# A helical minibinder against Stigmatella RedD

The target, RedD from Stigmatella, or possibly one domain of it: MLKECNVLLVDSEDAELGATGTMLSGHFQLRLANSGETALGLLEKQSFDVLCTNLKLPRRNGLQLLRLASGFHPQIASVLIADNREYWECCAPQERQGTFSLLFKPFTPDELISTIWRAMAMVNLKRALANNSQSREKPRRLEQLPPTPSDLVTP

The starting binder, 74 residues long: SAEEKINKHRKELHALLNKKFEEFMDLVSKTTDPEVIELLFDIYDDQTGKLIKSYVKLAPELLEEEAAEEAEEN

Predicted structure:
């Protein structure tokens, strides 16, 4: 049996949170949070594979939330959802994408699912590389990489 | 309109990000050398970062053009 992916979805706008949650329904094991504080509380109580957050959040924005979460949960995949104007104004064009996968509004369900998959695949690759560089064991093949989205997703 | 152009470019960006990721993973699948994989990741990160930067700069440029055209019509 394939393990179902656990996604924490964060958005302070209830209508957007519900709509995005509906896009992911049936694809992932999903939890919703309407604030960064609620999201951090959930991260302390259970394991998640992916943190997917809107950039615009009160008090601590989504990028700050991702940085905090990655500090406590280095194996968590990170997805940032943003309006292009908000991202341009907030986040200087120099922000590296290697710490998160970025998705701009509006998007289709397929675009969101693909972005989550990319984020997961990237974290798994970085974890495999870190294990090889720290191990005295012989190098292993990268057969542990996740399958491509086209292999996992049926129409 | 500026919004329509921004929406077109956004869809193109999302498709390009997927394409660049697929190319990256294909190249990674052809090697076991961690140093080569790190280099491939750096190239992927640089390419996608440039694509994103180009897209996010587009919206203010198009909105400024639309505002200037409206001002001249008055």

The site runs from the target's Y87 and W88, across a strand carrying L102, L103 and F104, to a helix presenting E111, R118, M122, L125 and L129. The binder covers it with two helices. Every structure and binding outcome here comes from computational prediction, and none is measured. Each step introduces mutations into the parent, the best binder up to that point.

## The strand and its flanking helices

Step 1. Consider H14→L with V56→E. Is it worth making?

Result: Probably not; binding is predicted to fall sharply. In the parent, H14 lies against target L103, F104 and E111, hydrogen bonding to E111 and the F104 backbone. Binder V56 nestles among target Y87, W88 and F104. Leucine cannot make those bonds, and glutamate brings charge into an aromatic patch. Either could be costly, but the variant has no reliable pose to inspect. The parent stays.

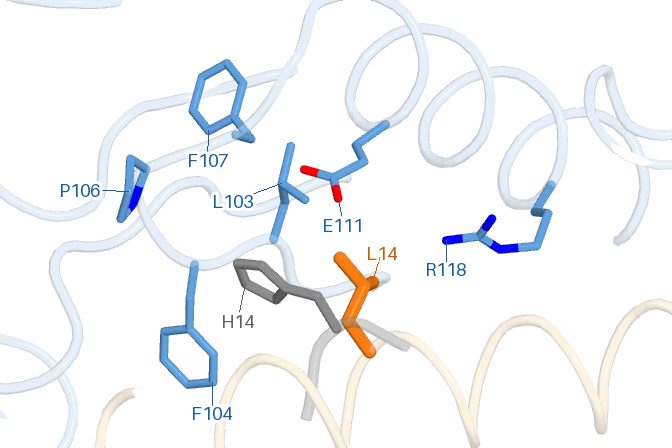
H14→L near target L103, F104 and E111, with the old side chain gray, the new one orange and target residues blue. In every panel, a dashed line is a polar contact in that particular model; the text follows the consensus of the predictions, so the two can differ.

Step 2. Would L13→S, N18→R, E38→N and L63→Q set this binder back?

Result: Yes, predicted binding worsens. Serine gives up the contact that binder L13 makes with target F104. Binder N18 hydrogen bonds to target R118, whereas arginine puts a positive charge beside another. Both are plausible costs. Binder positions 38 and 63 have little contact before or after. We keep the parent.

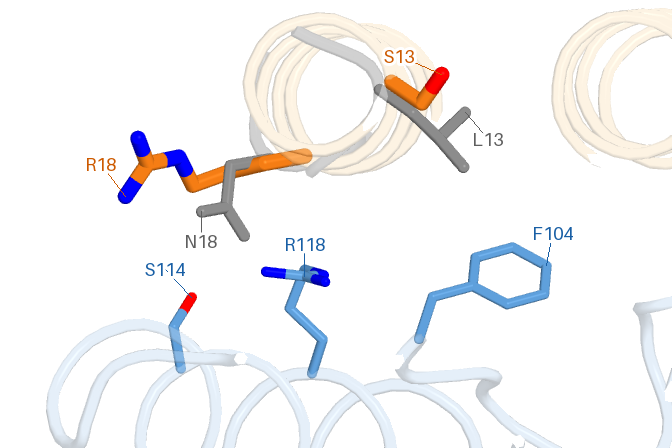
N18→R and L13→S, with target F104, S114 and R118.

Step 3. Taken together, are F24→Y, E38→I, F41→Y and A59→G favourable or unfavourable for binding?

Result: Neither; the prediction looks neutral. The pose shifts, but binder Y24 still covers target M122 and L125. Binder Y41 keeps target M122, loses K126 and now hydrogen bonds to the G98 backbone. Binder positions 38 and 59 remain marginal. The added hydroxyls seem tolerable, and the parent stands.

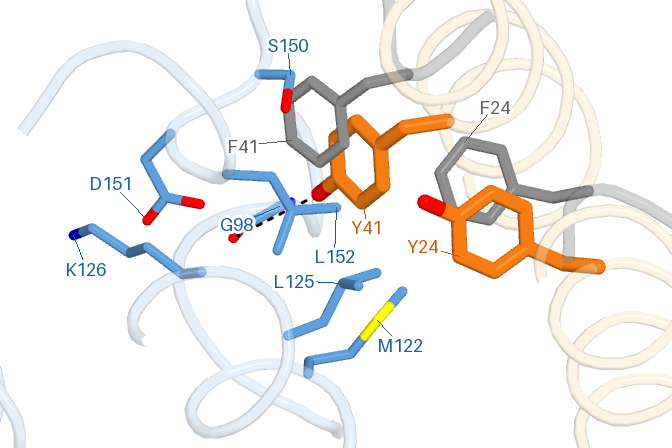
F41→Y and F24→Y, with target G98, M122, L125 and K126.

Step 4. Is the combination R10→W, I37→M, V56→W and L63→Y expected to raise or reduce affinity?

Result: It is expected to reduce it greatly. Binder R10 lies along target F104, K105 and P106 and bonds to the P106 backbone; tryptophan touches L102 and F104 instead. Binder W56 reaches target Q97 and L102 but leaves W88, while binder M37 loses target L125. Binder Y63 gains a bond to target N84, yet the pose moves and binder L13 and H14 come off target F104. The extra bulk may push the helices out of place. None of this is kept.

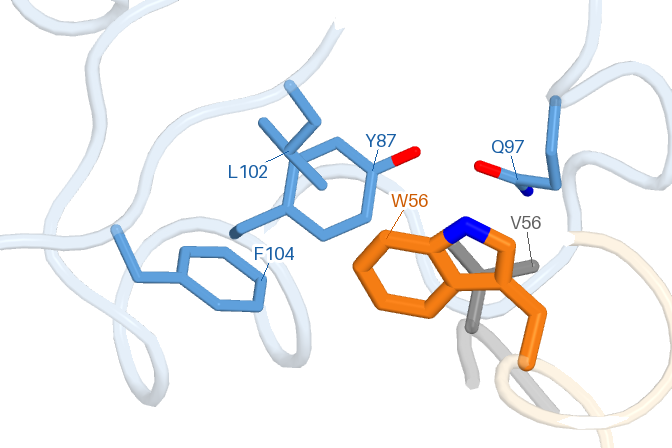
V56→W with target Y87, Q97, L102 and F104, the old binder laid onto the new pose.

## Around target E111 and F104

Step 5. Claim: the K11→H, E38→K variant binds better than the parent. Agree or disagree?

Result: Agree, it is predicted to bind better. Binder K11 only grazes target E111, whereas histidine rests against it and makes a hydrogen bond. Binder K38 has no lasting contact. Elsewhere, binder M25 and F41 pick up target L125 and L129, while the bonds from binder D45 to target G98 and binder Y55 to target N84 disappear. The histidine bond is an appealing explanation, but neither mutation is tested alone. This variant becomes the parent.

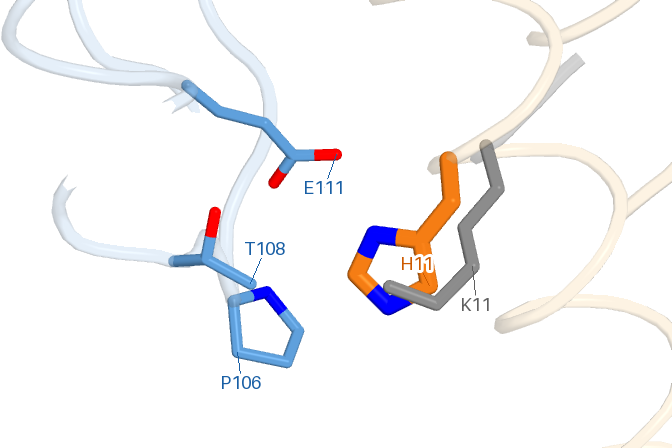
K11→H, with target P106, T108 and E111.

Step 6. What about I6→V with R10→W? Is that worth it?

Result: Probably not; predicted binding drops. Binder V6 merely brushes target P106, where isoleucine had no stable contact. Binder W10 touches target N84, F104 and P106, but lacks arginine's bond to the P106 backbone. The pose shifts, and distant contacts with target L125 and L129 are lost. That backbone bond may help align the whole binder. The parent remains.

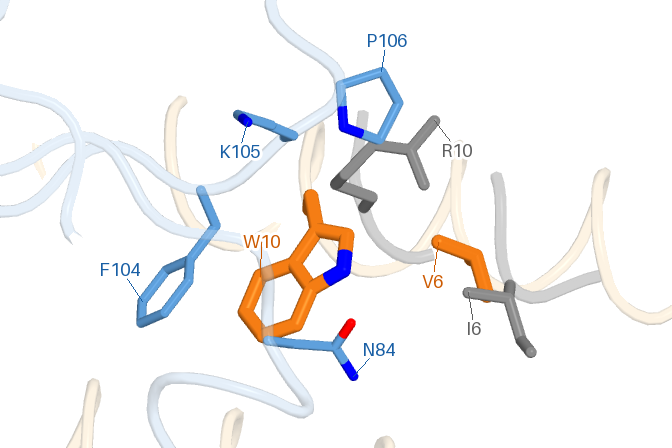
R10→W and I6→V, with target N84, F104, K105 and P106.

Step 7. Would L17→Y with F21→W be a move backward?

Result: Yes, a large one in the prediction. Binder W21 touches the same target residues as phenylalanine, R118, A121 and M122, and position 17 stays in only faint contact. However, the pose shifts, breaking the bond from binder H11 to target E111 and separating binder M25 from target L125. The local contacts explain little, though the larger rings may crowd the fit. Both are dropped.

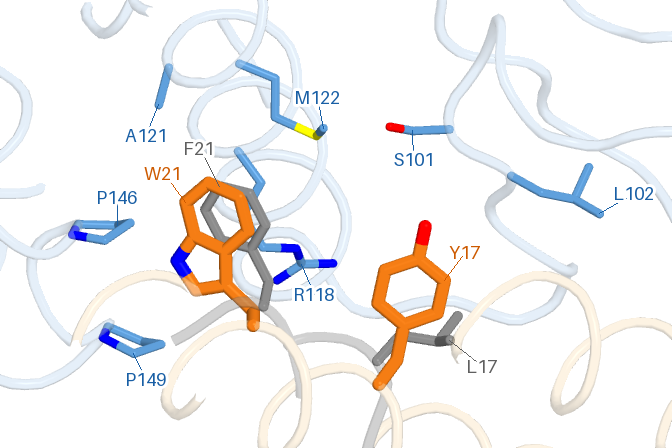
F21→W and L17→Y, with target L102, R118, A121 and M122.

Step 8. Are H14→F, E22→D, T48→L and K57→I, as a set, favourable or unfavourable?

Result: Strongly unfavourable, by prediction. Binder F14 still touches target L103 and E111, but loses F104 and histidine's hydrogen bonds. The pose moves, and binder H11 also loses its bond to target E111. Binder I57 loosens from target W88, while positions 22 and 48 contribute little either way. A ring without polar atoms appears a poor substitute for histidine, although the other mutations may share the blame. The parent stays.

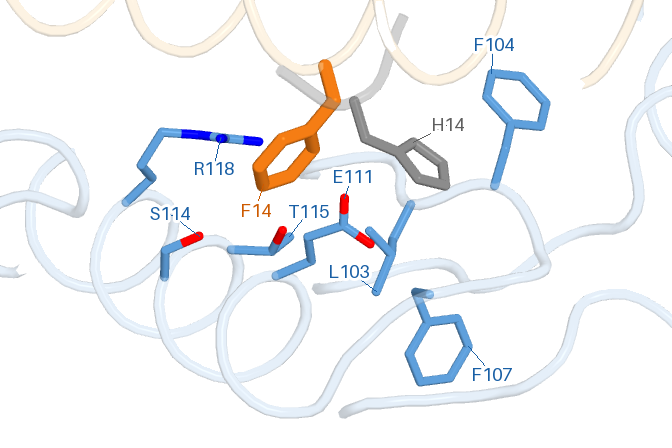
H14→F, with target L103, F104, F107 and E111.

Step 9. Should we expect R10→Y with M25→R to enhance affinity or reduce it?

Result: Expect a large reduction. Binder Y10 bonds to target N84 and keeps F104, but abandons K105 and P106. Arginine at binder position 25 loses methionine's nonpolar contact with target L125. In the shifted pose, binder H14 no longer bonds to target E111. Again an aromatic at position 10 accompanies a displaced binder, and we keep the parent.

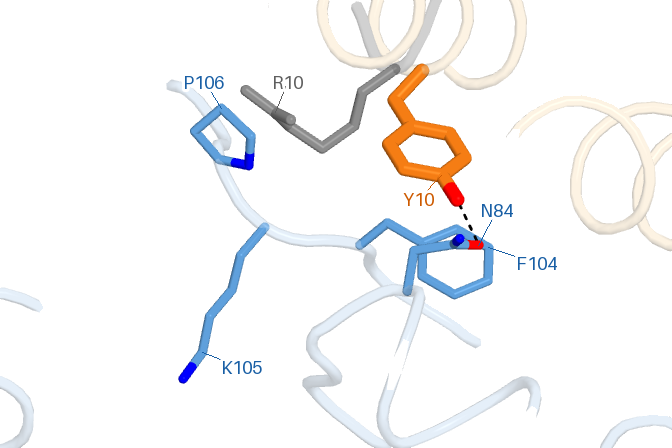
R10→Y, with target N84, F104, K105 and P106.

Step 10. Claim: I52→L with Y55→T improves on the parent. Agree or disagree?

Result: Disagree; predicted binding is far worse. Binder I52 contacts target Y87, L102 and F104, but leucine retains only L102. Binder T55 still touches target F104 and makes a backbone hydrogen bond with N84, with a much smaller side chain than tyrosine. On the other helix, binder H14 loses target F104 and E111. This suggests that packing around target F104 depends on shape as well as hydrophobicity. Neither mutation is retained.

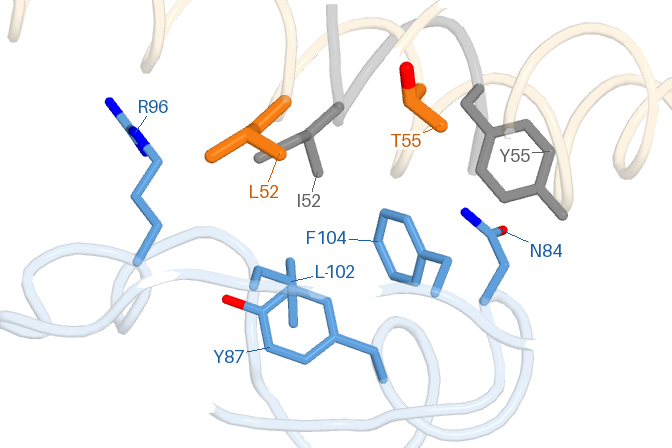
I52→L and Y55→T, with target N84, Y87, L102 and F104.

## The M122 to L129 face and the W88 edge

Step 11. Is it worth trying N18→D, F24→V, F41→M and L63→E?

Result: Not for binding; no real change is expected. Binder D18 forms a salt bridge with target R118 and a bond to S114, and binder E63 pairs with target R85. Binder M41 adds target L125 to its contacts, but binder V24 loses both M122 and L125 on the target. Gains and losses may cancel, or these positions may matter little. The parent stands.

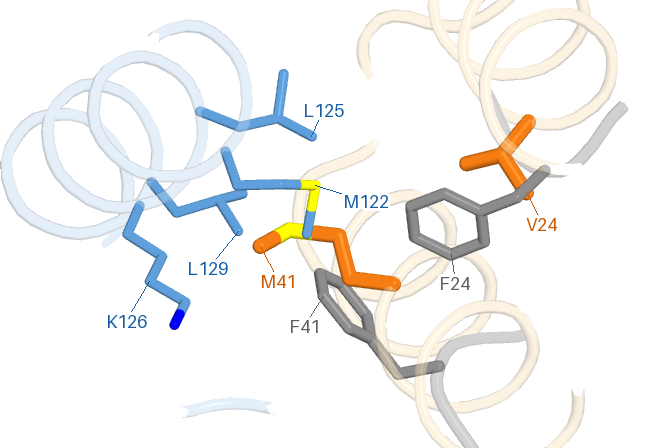
F41→M and F24→V, with target M122, L125, K126 and L129.

Step 12. Would P34→D, F41→I, G49→D and P60→H take the binder backward?

Result: No, the prediction moves it forward. Binder positions 34, 49 and 60 have no stable target contact in the parent. Now D34 meets target L129, D49 bonds to the target Q97 backbone, and H60 rests on and bonds to target W88. Binder I41 trades target L129 for L125, keeping M122 and K126, and binder Y55 regains its bond to target N84. Broader coverage may explain the gain, as may replacing proline and glycine, both poor helix formers. All four pass into the new parent, with no way to credit just one.

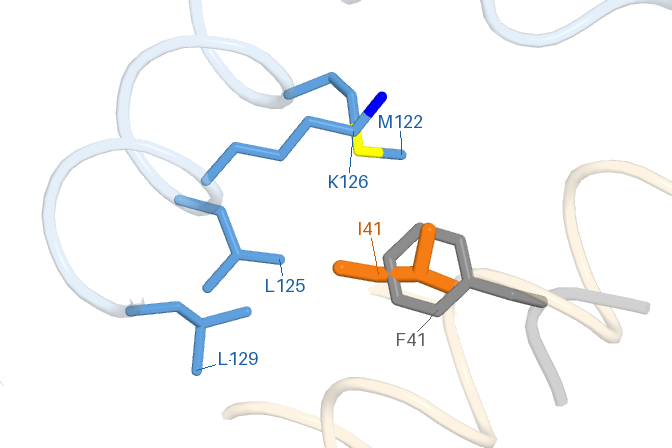
F41→I, with target M122, L125, K126 and L129.

Step 13. Is the set R10→K, H14→L, N18→Q and H60→A favourable or unfavourable?

Result: Unfavourable, as modelled. Binder K10 preserves the bond to the target P106 backbone and adds a salt bridge to E111, and binder Q18 still bonds to target R118. Binder L14, however, loses target L103, F104 and its hydrogen bonds. Binder A60 touches target W88 without bonding. Position 14 is the leading suspect, since every variant replacing that histidine fares worse, although it is never changed alone. The parent is kept.

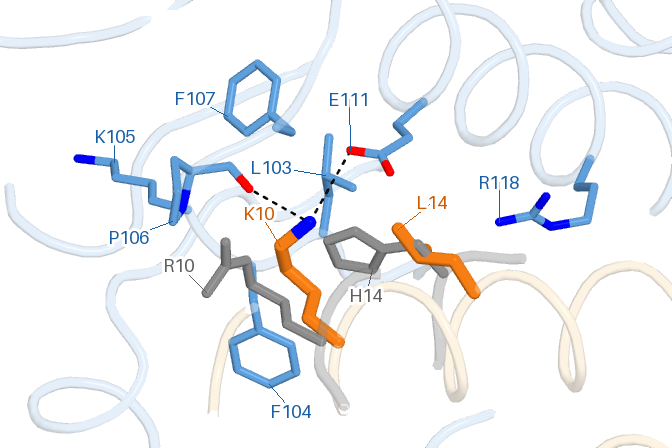
R10→K and H14→L, with target L103, F104, P106 and E111.

Step 14. Is Y55→F with H60→R expected to be affinity-enhancing or affinity-reducing?

Result: It is expected to be neither. Binder F55 still sits against target N84 and F104, and binder R60 against target W88. The hydrogen bonds to target N84 and W88 vanish at no evident cost, so covering these residues probably matters more than bonding to them. The parent stays.

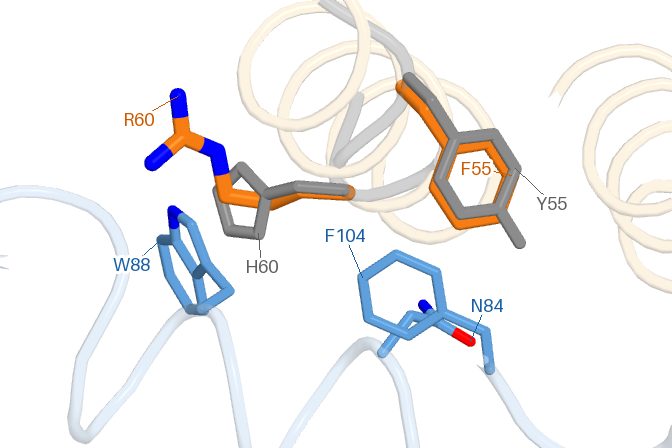
Y55→F and H60→R, with target N84, W88 and F104.

Step 15. Claim: the F24→P, D34→E variant is a better binder than the parent. Agree or disagree?

Result: Disagree; it is predicted to bind worse. Binder E34 keeps target L129 and adds a bond to N132, while binder P24 loses target M122 and L125. Valine gives up the same contacts in the neutral step 11, so the likelier problem is proline disturbing the binder's first helix. We keep the parent.

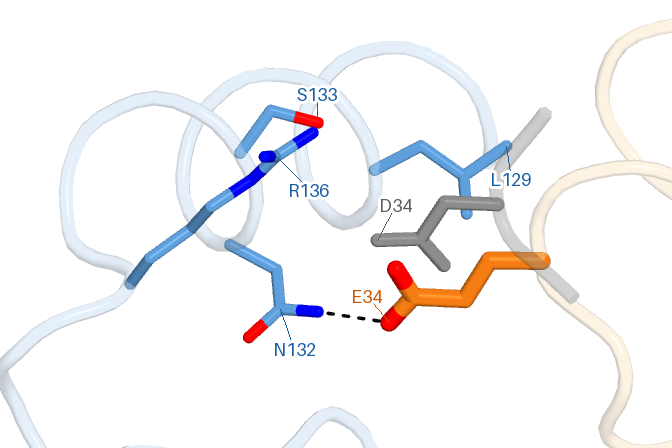
D34→E, with target L129, N132, S133 and R136.

Step 16. Consider D34→N with I37→E. Is it worth it?

Result: Not for binding, which is predicted to stay about level. Binder N34 touches target L129 just as aspartate does. Binder E37 also keeps target L129, though it loses L125. This end of the interface seems to tolerate polar residues, and the parent is unchanged.

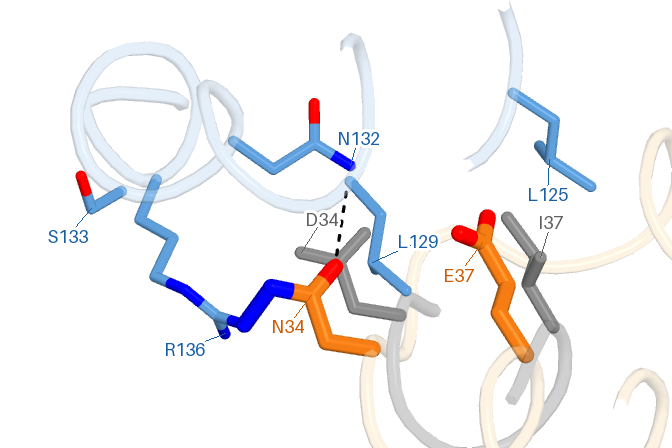
D34→N and I37→E, with target L125, L129 and N132.

## What RedD asks of a binder

The best design comes from step 12 and carries K11→H, P34→D, E38→K, F41→I, G49→D and P60→H. It is predicted to bind far better than the starting binder, with a confidently modelled interface.

Its sequence: SAEEKINKHRHELHALLNKKFEEFMDLVSKTTDDEVIKLLIDIYDDQTDKLIKSYVKLAHELLEEEAAEEAEEN

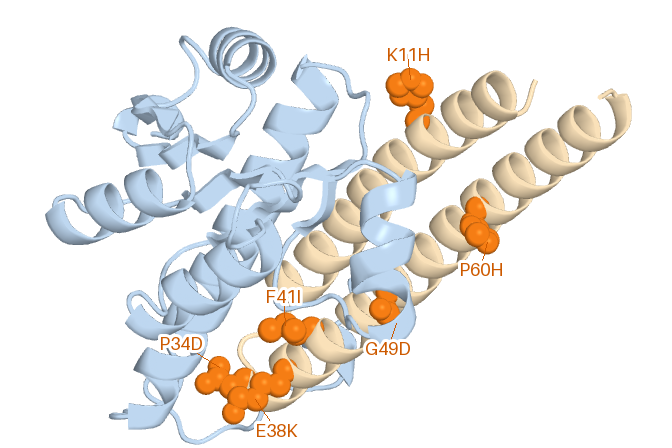
The final complex, with the target pale blue, the binder pale orange and side chains that differ from the start as orange spheres.

Because mutations always come in groups, preferences at single positions are inferences. On the binder's first helix, the predictions favor arginine at 10 to bond to the target P106 backbone, histidine at 14 to bridge the target F104 backbone and E111, and histidine at 11 beside E111. Around target F104 they favor close nonpolar packing from binder L13, I52, V56 and an aromatic ring at 55.

Along the target's R118 to L129 helix, they favor binder F21, a neutral polar or acidic residue at 18, and a hydrophobic side chain at 41, where several shapes fit. Binder positions 24, 34 and 37 look more forgiving. The preferred design also reaches target Q97 with D49 and target W88 with a sizeable side chain at 60.

In the binder, the predictions argue against aromatics at 10, nonpolar replacements at 14, added bulk at 17 and 21, glutamate or tryptophan at 56, a positive charge facing target R118, and proline at 24. Extra hydrogen bonds and salt bridges do not guarantee better predicted binding, especially when the fit around target F104 is disturbed.